# Mutations in a nanobody against a DM2 domain-containing protein

The nanobody covered a largely helical surface of a DM2 domain-containing protein from a candidate division WOR-3 bacterium. Aliphatic and aromatic side chains made up much of this surface, interspersed with polar groups and exposed backbone.

Target sequence: MPRGQALMNRTVKLTEAMQPVFGPGKTIKVRDINKKLWAYIKKHKLMSGEGPLMKRTIKLTPELQALMGKKVSVKVGEMMKLLWKYINANKLF

Starting nanobody sequence: DVQLVESGGGLVQPGGSLRLSCAASESISIFFFMAWYRQGPGEQRELVAVILFNGNTDYADSVKGRFTISRDNAKNMVYLLMSNLRPEDTAVYYCNRDISSPWGQGTQVTVSS

Folding the sequences together gives this model.
């Protein structure tokens, strides 16, 4: 068992709704979540606005709406809170 | 696009303490986790500590009980409190949100008897 990496190697279960964002498969490691989420946002050019990131918005694709709520967009600063709410509600971690 | 600047390193005697700081140019609350890494002379970079958005933490076995990761979201800061330092803790310390993201310059910690 890798020492000092237990939490980073711990997995979050992936619902089918999460797979378009986080990749195919039934789980994702903690260490990969930042990269996958922000790569998806960048690839689909979802961030808009100027200035500090916390003042900008993320347009919610249908895939993100499945995770974060049926809204046209959310503030960047609310995105991780909404993702964690989804993870907790579905007992994925 | 988020810049991270490490500081707080220095020269200390064995048994000493230091607090490292990681200043982020944007809120760290946009990340699922933040972590501290270190790279000693001639060694590969290794994970030292991690803190998740929900507050959970974990540490390398070599530093458990001696190091504490923490954060201050209001100040966009991540900290590493190091105590009971040993010569083998000598390294450049880096914070990051992902090993594939650009690394900062780091902060040198030297523990010398």
């Amino acid at each position: 068992m890798p020492r000092g990496q237990a939490l980073m190697n711990r997995t979050v279960k992936l619902t089918e709704a999460m797979q378009p964002v986080f990749g195919p498969g039934k789980t994702i490691k903690v260490r990969d979540i930042n990269k996958k989420l922000w790569a998806y946002i960048k690839k689909h050019k979802l961030m808009s606005g100027e200035g500090p990131l916390m003042k900008r918005t993320i347009k919610l694709t249908p895939e993100l709406q499945a995770l974060m709520g049926k809204k046209v967009s959310v503030k960047v600063g609310e995105m991780m809170k909404l993702l964690w709410k989804y993870i907790n509600a579905n007992k994925l971690f | 696009d988020v810049q991270l600047v490490e500081s707080g390193g220095g020269l200390v005697q064995p048994g000493g303490s230091l607090r490292l700081s990681c200043a982020a140019s944007e809120s760290i609350s946009i990340f699922f986790f933040m972590a501290w890494y270190r790279q000693g002379p001639g060694e590969q970079r290794e994970l030292v500590a991690v803190i998740l958005f929900n507050g959970n933490t974990d540490y390398a076995d070599s530093v458990k009980g001696r190091f504490t990761i923490s954060r201050d979201n209001a100040k966009n800061m991540v900290y590493l409190l190091m105590s009971n330092l040993r010569p083998e803790d000598t390294a450049v310390y880096y914070c990051n949100r992902d090993i594939s993201s650009p690394w900062g310059q780091g902060t040198q910690v030297t523990v010398s008897s």

All structures and changes in binding described here were predicted, and none was measured. Residues are numbered sequentially along each chain, without an antibody numbering scheme. Every mutation was made in the nanobody, and each mutant was derived from and compared with the incumbent, the best design up to that point.

## Leucine in place of Phe33

With leucine in place of Phe33 in CDR1, predicted affinity fell sharply. Phenylalanine had rested against target residues Met8, Val30, Arg31 and Asn34, with a backbone hydrogen bond to Asn34. Leucine reached only Met8 and Val30, suggesting that it was too small for the site. The nanobody's Leu52 gained contact with Val30, but its Phe31 left target Trp38 and its Arg97 lost a backbone hydrogen bond to Asn34.

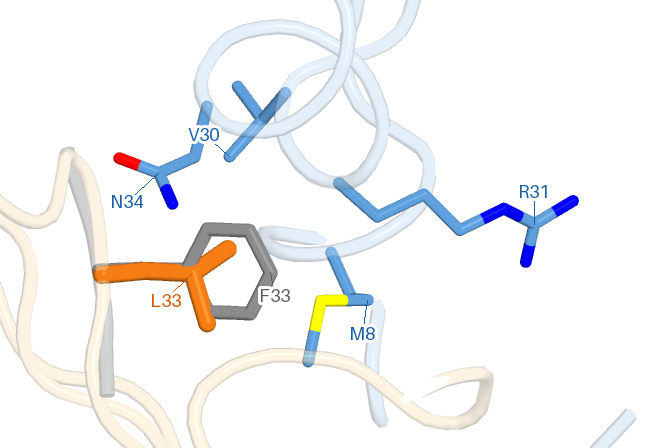
Leucine (orange) in place of Phe33 (gray), with target residues Met8, Val30, Arg31 and Asn34 in blue. The close-ups each come from a single predicted structure, whose polar contacts are dashed; the text counts only contacts that most of the models share.

## Tyrosine in place of Phe33

Tyrosine in place of Phe33 raised predicted affinity, and this mutant became the incumbent. It preserved every contact of phenylalanine and added a hydrogen bond to the backbone of target Arg31. The gain probably came from the hydroxyl, which offered a polar anchor without sacrificing the ring's packing.

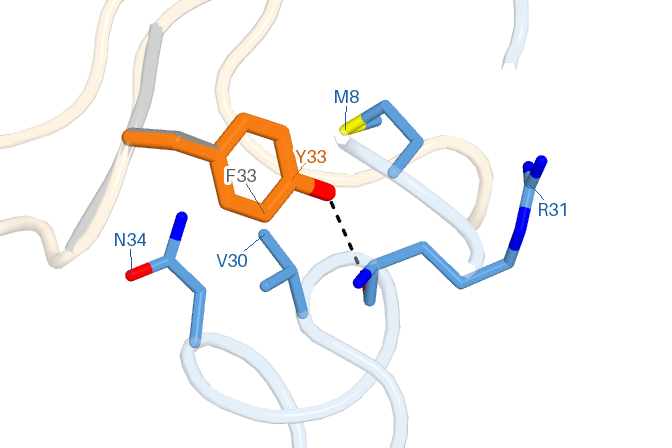
Tyrosine in place of Phe33, with target Met8, Val30, Arg31 and Asn34.

## Methionine in place of Phe31 and isoleucine in place of Leu52

Predicted affinity dropped steeply with methionine in place of Phe31 (CDR1) and isoleucine in place of Leu52 (CDR2). Phe31 had lain against target Asn34 and Trp38, whereas methionine only grazed Asn34 and Met80. Isoleucine retained target Leu7 and Phe93 but lost Trp84, and the nanobody's Phe32 lost target Ile87. Packing thus thinned at both target tryptophans, and either mutation could have been responsible for the drop.

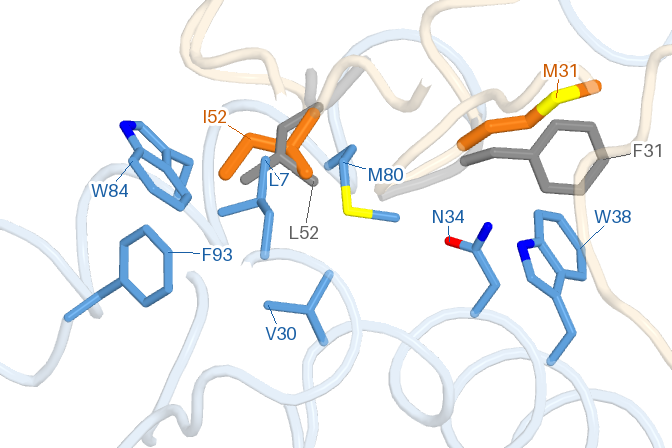
Methionine in place of Phe31 and isoleucine in place of Leu52, near target Leu7, Asn34, Trp38, Trp84 and Phe93.

## Tyrosine in place of Ile30 and leucine in place of Tyr33

Combining tyrosine in place of Ile30 with leucine in place of Tyr33, both in CDR1, caused a large fall in predicted affinity. Ile30 had contacted target Trp38 and Leu53 and hydrogen-bonded to Trp38 through its backbone. The mutant could not be placed reliably on the target. Leucine at position 33 had already been costly alone, so the effect of tyrosine at position 30 remained unknown.

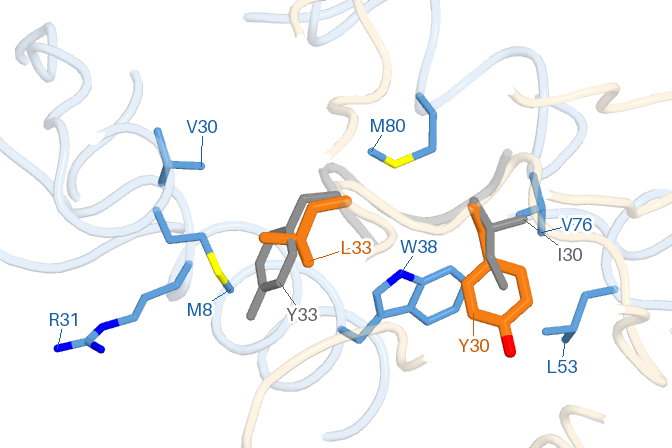
Tyrosine in place of Ile30 and leucine in place of Tyr33, near target Met8, Val30, Arg31, Trp38 and Leu53.

## Methionine in place of Phe53

Methionine in place of Phe53 in CDR2 lowered predicted affinity substantially. The ring had spanned target Met80, Lys81 and Trp84, and methionine kept only the first two. A flexible hydrophobic chain was apparently a poor substitute for a flat aromatic surface beside the tryptophan.

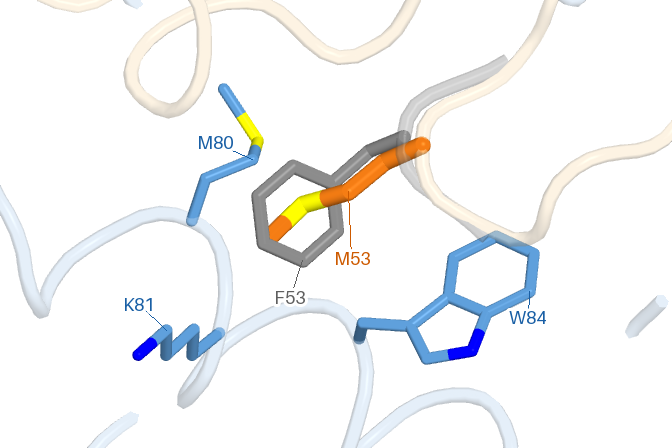
Methionine in place of Phe53, with target Met80, Lys81 and Trp84.

## Histidine in place of Phe31

For histidine in place of Phe31, predicted affinity fell far below the incumbent's. No dependable model of the complex emerged, so new contacts could not be assigned. The smaller, more polar imidazole may have been unable to reproduce phenylalanine's packing against target Asn34 and Trp38.

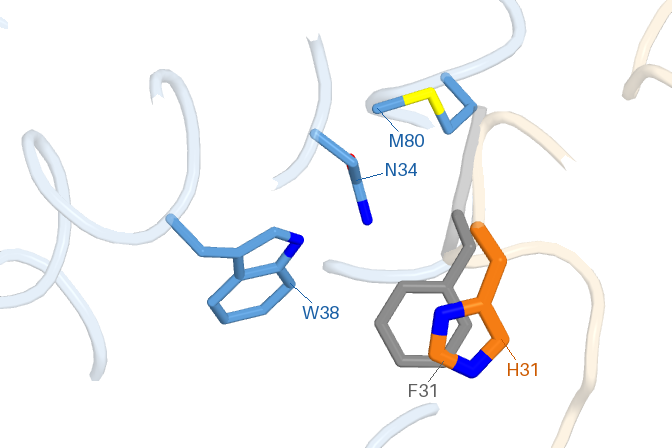
Histidine in place of Phe31, with target Asn34, Trp38 and Met80.

## Threonine in place of Tyr59

Threonine in place of Tyr59 in CDR2 left predicted affinity essentially unchanged, and the incumbent was retained. Both residues merely brushed target Gly4, consistent with a peripheral position where the aromatic ring contributed little.

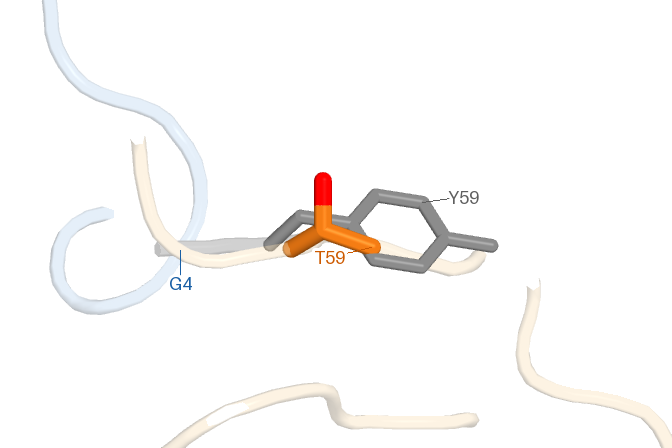
Threonine in place of Tyr59, beside target Gly4.

## Leucine in place of Ser29

Predicted affinity fell with leucine in place of Ser29 in CDR1. Serine had made only glancing contact with target Met54 and Met80. Leucine settled against Met54, but the nanobody's Asp58 lost its hydrogen bond to the backbone of target Ala6. The added bulk may have shifted the nanobody enough to outweigh the local gain in packing.

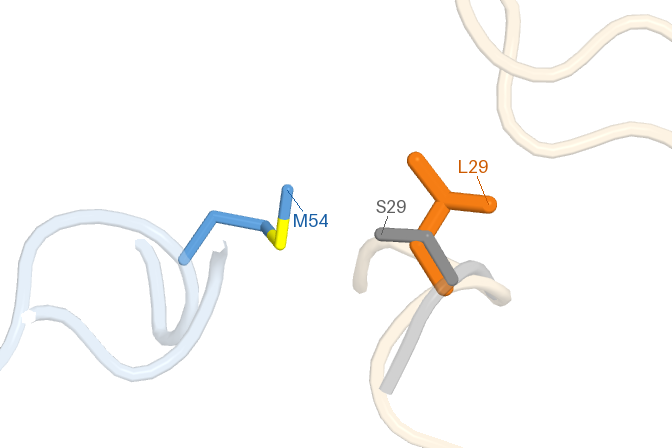
Leucine in place of Ser29, beside target Met54.

## Isoleucine in place of Tyr33

Isoleucine in place of Tyr33 brought a steep decline in predicted affinity. The binding orientation became uncertain, leaving no new contacts to interpret. Like leucine, isoleucine lacked both the ring and the hydroxyl, and probably could not span the site between target Met8 and Arg31.

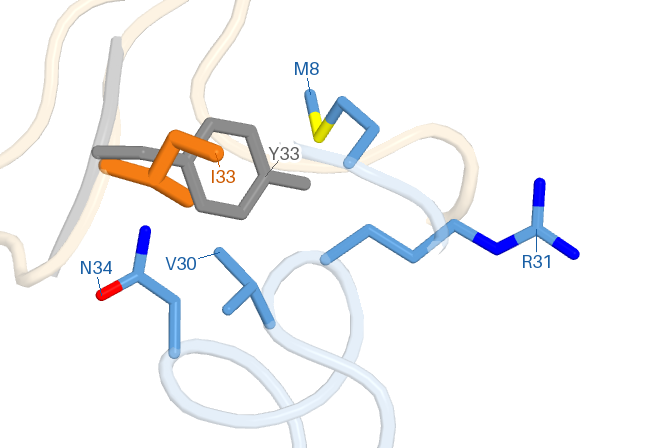
Isoleucine in place of Tyr33, with target Met8, Val30, Arg31 and Asn34.

## Asparagine in place of Phe32

When asparagine was put in place of Phe32 in CDR1, predicted affinity fell heavily. Phenylalanine had occupied a hydrophobic pocket formed by target Val30, Ile33, Met80, Trp84 and Ile87. Asparagine formed hydrogen bonds to Trp84 and the Val30 backbone, but packed only against Ile33 and Met80. Neighboring contacts also rearranged, with the nanobody's Ile30 losing its hold on target Trp38. The new polar interactions apparently could not compensate for an underfilled pocket.

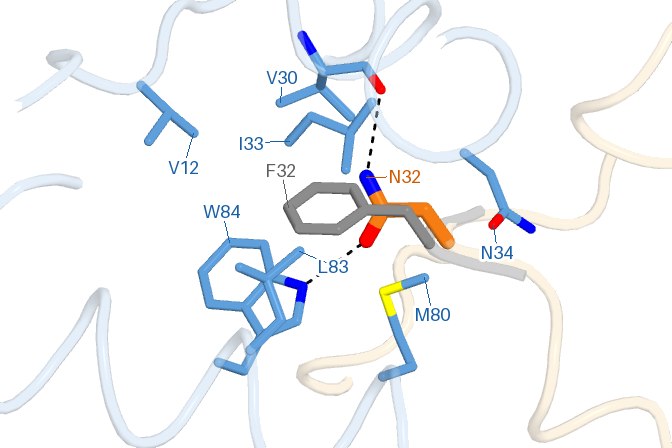
Asparagine in place of Phe32, with target residues including Val30, Ile33, Met80 and Trp84.

## Tyrosine in place of Phe53 and valine in place of Asn54

Predicted affinity rose with tyrosine in place of Phe53 and valine in place of Asn54, and both CDR2 mutations were carried forward. Tyrosine maintained the ring's contacts with target Met80, Lys81 and Trp84, while valine, like asparagine, lay against Trp84. The nanobody's Phe32 additionally reached target Leu83. A more hydrophobic neighbor for the tryptophan or a better-seated Phe32 may have helped, but the two mutations were not tested separately.

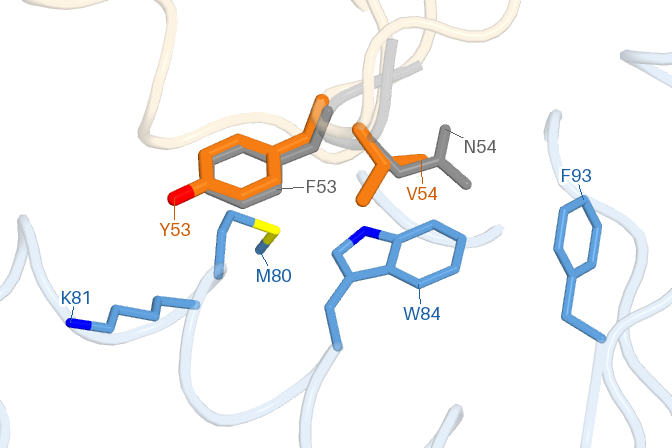
Tyrosine in place of Phe53 and valine in place of Asn54, with target Met80, Lys81, Trp84 and Phe93.

## Isoleucine in place of Asp58

A large loss of predicted affinity accompanied isoleucine in place of Asp58 in CDR2. Aspartate had hydrogen-bonded to the backbone of target Ala6 and Leu7. Isoleucine contacted target Leu7 and Arg10, but its side chain could form no such bonds. The nanobody's Tyr33 and Val50 also lost target Met8, and its Leu47 moved from target Gln5 to Leu7. The carboxylate had probably held the target's N-terminal segment in position for this packing.

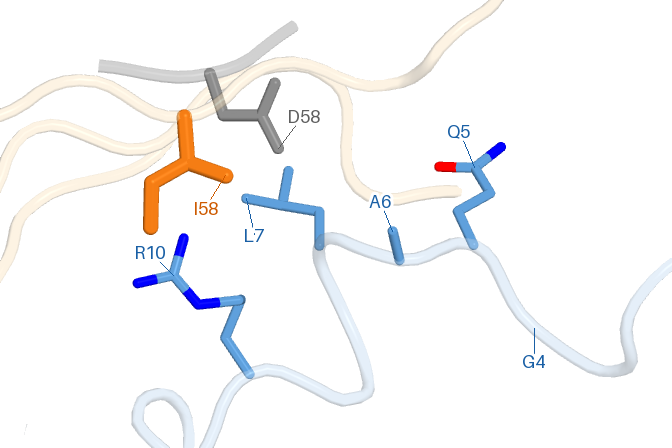
Isoleucine in place of Asp58, with target Gly4, Gln5, Ala6, Leu7 and Arg10.

## Tyrosine in place of Phe32 and isoleucine in place of Leu52

Tyrosine in place of Phe32, together with isoleucine in place of Leu52, reduced predicted affinity greatly. The mutant had no trustworthy bound arrangement. Both original residues had touched target Trp84. A hydroxyl might have been hard to bury in the pocket around Phe32, or isoleucine's branching might have disturbed the adjacent packing; the result did not distinguish these possibilities.

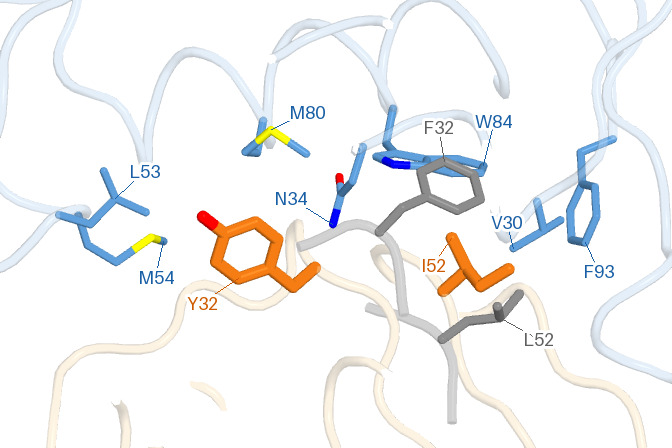
Tyrosine in place of Phe32 and isoleucine in place of Leu52, near target Val30, Met80, Trp84 and Phe93.

## Tyrosine in place of Phe31 and proline in place of Val50

The mutant with tyrosine in place of Phe31 and proline in place of Val50 (CDR2) rose in predicted affinity and became the incumbent, carrying both mutations. Tyrosine preserved packing against target Asn34 and Trp38, as did proline against target Leu7 and Met8. The only new contact joined the nanobody's Asn56 to Leu7. Proline may have favorably constrained CDR2, but neither mutation could be credited individually.

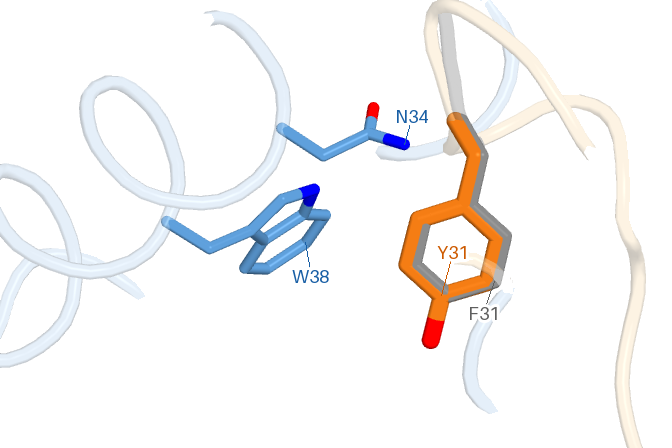
Tyrosine in place of Phe31, with target Asn34 and Trp38.

## Leucine in place of Glu26 and proline in place of Val54

Predicted affinity fell a long way with leucine in place of Glu26 (CDR1) and proline in place of Val54. Leucine still touched target Leu53 but lacked glutamate's hydrogen bond to that residue's backbone. Proline stayed against target Trp84. The missing bond was the visible change, although proline could also have strained the CDR2 turn.

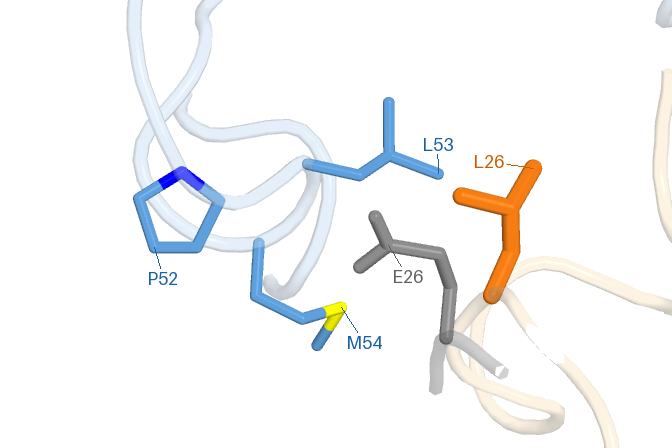
Leucine in place of Glu26, with target Pro52, Leu53 and Met54.

## Tyrosine in place of Phe32 and glutamine in place of Leu52

Pairing tyrosine in place of Phe32 with glutamine in place of Leu52 lowered predicted affinity sharply. The complex could not be modelled with confidence. Both mutations introduced polar groups into hydrophobic surroundings, which for Leu52 comprised target Leu7, Trp84 and Phe93. Tyrosine at position 32 had now appeared in two poor mutants, but each also lacked Leu52, so its own effect was unresolved.

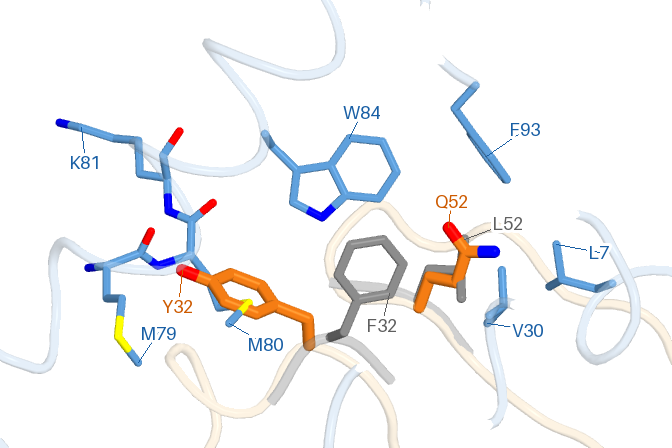
Tyrosine in place of Phe32 and glutamine in place of Leu52, superimposed on the earlier design's pose near target Leu7, Val30, Met80, Trp84 and Phe93.

## Glutamine in place of Ser100

Glutamine in place of Ser100 in CDR3 produced a rise in predicted affinity and was retained. Serine had skimmed target Lys35, and glutamine made no consistent target contact, so the position's own contacts did not explain the gain. The effect may have been indirect: the nanobody's Ile99 now met target Asn34 and Trp38, and its Glu26 touched target Pro52.

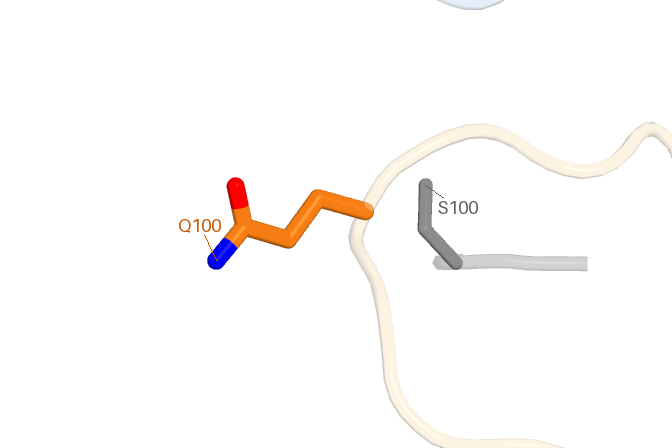
Glutamine in place of Ser100, with the previous binder superimposed on the new pose and no target residue near enough to be drawn.

## The resulting design and the target's preferences

The best design carried Tyr31, Tyr33, Pro50, Tyr53, Val54 and Gln100. Its interface was modelled with confidence, and its predicted affinity was far above that of the starting nanobody.

Final nanobody sequence: DVQLVESGGGLVQPGGSLRLSCAASESISIYFYMAWYRQGPGEQRELVAPILYVGNTDYADSVKGRFTISRDNAKNMVYLLMSNLRPEDTAVYYCNRDIQSPWGQGTQVTVSS

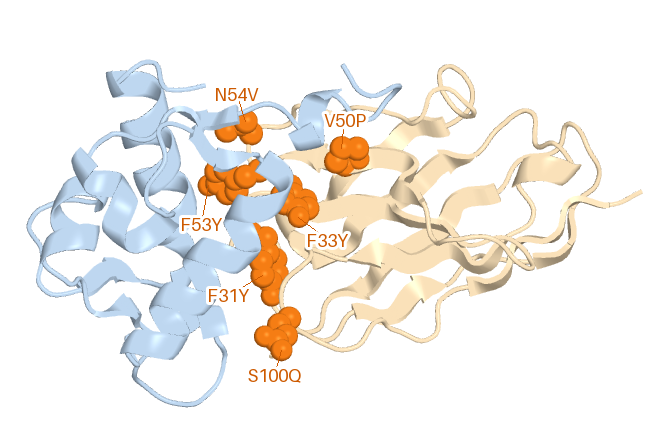
The final complex, with the target in pale blue, the nanobody in pale orange and side chains differing from the start as orange spheres.

The predictions favored an aromatic core in CDR1. At nanobody position 32 they preferred phenylalanine, filling the hydrophobic pocket beside target Met80 and Trp84. At position 33 they preferred tyrosine, which combined packing with a hydrogen bond to the target's Arg31 backbone. Position 31 was best served by phenylalanine or tyrosine against target Trp38.

In CDR2, the favored designs surrounded target Trp84 with Leu52, an aromatic ring at position 53 and valine at position 54, and set a compact nonpolar residue at position 50 against target Leu7 and Met8. They also kept Asp58 and, in CDR1, Glu26, both hydrogen-bonded to target backbone, although only Asp58 was tested alone.

The predictions argued against replacing the core rings with aliphatic or smaller polar side chains, exchanging backbone-binding carboxylates for hydrophobic groups, and placing bulky leucine at position 29. Changes to Leu52 warranted caution, though they were only examined in pairs. At the periphery, position 59 tolerated a smaller residue, and glutamine was favored at position 100 even without steady contact with the target.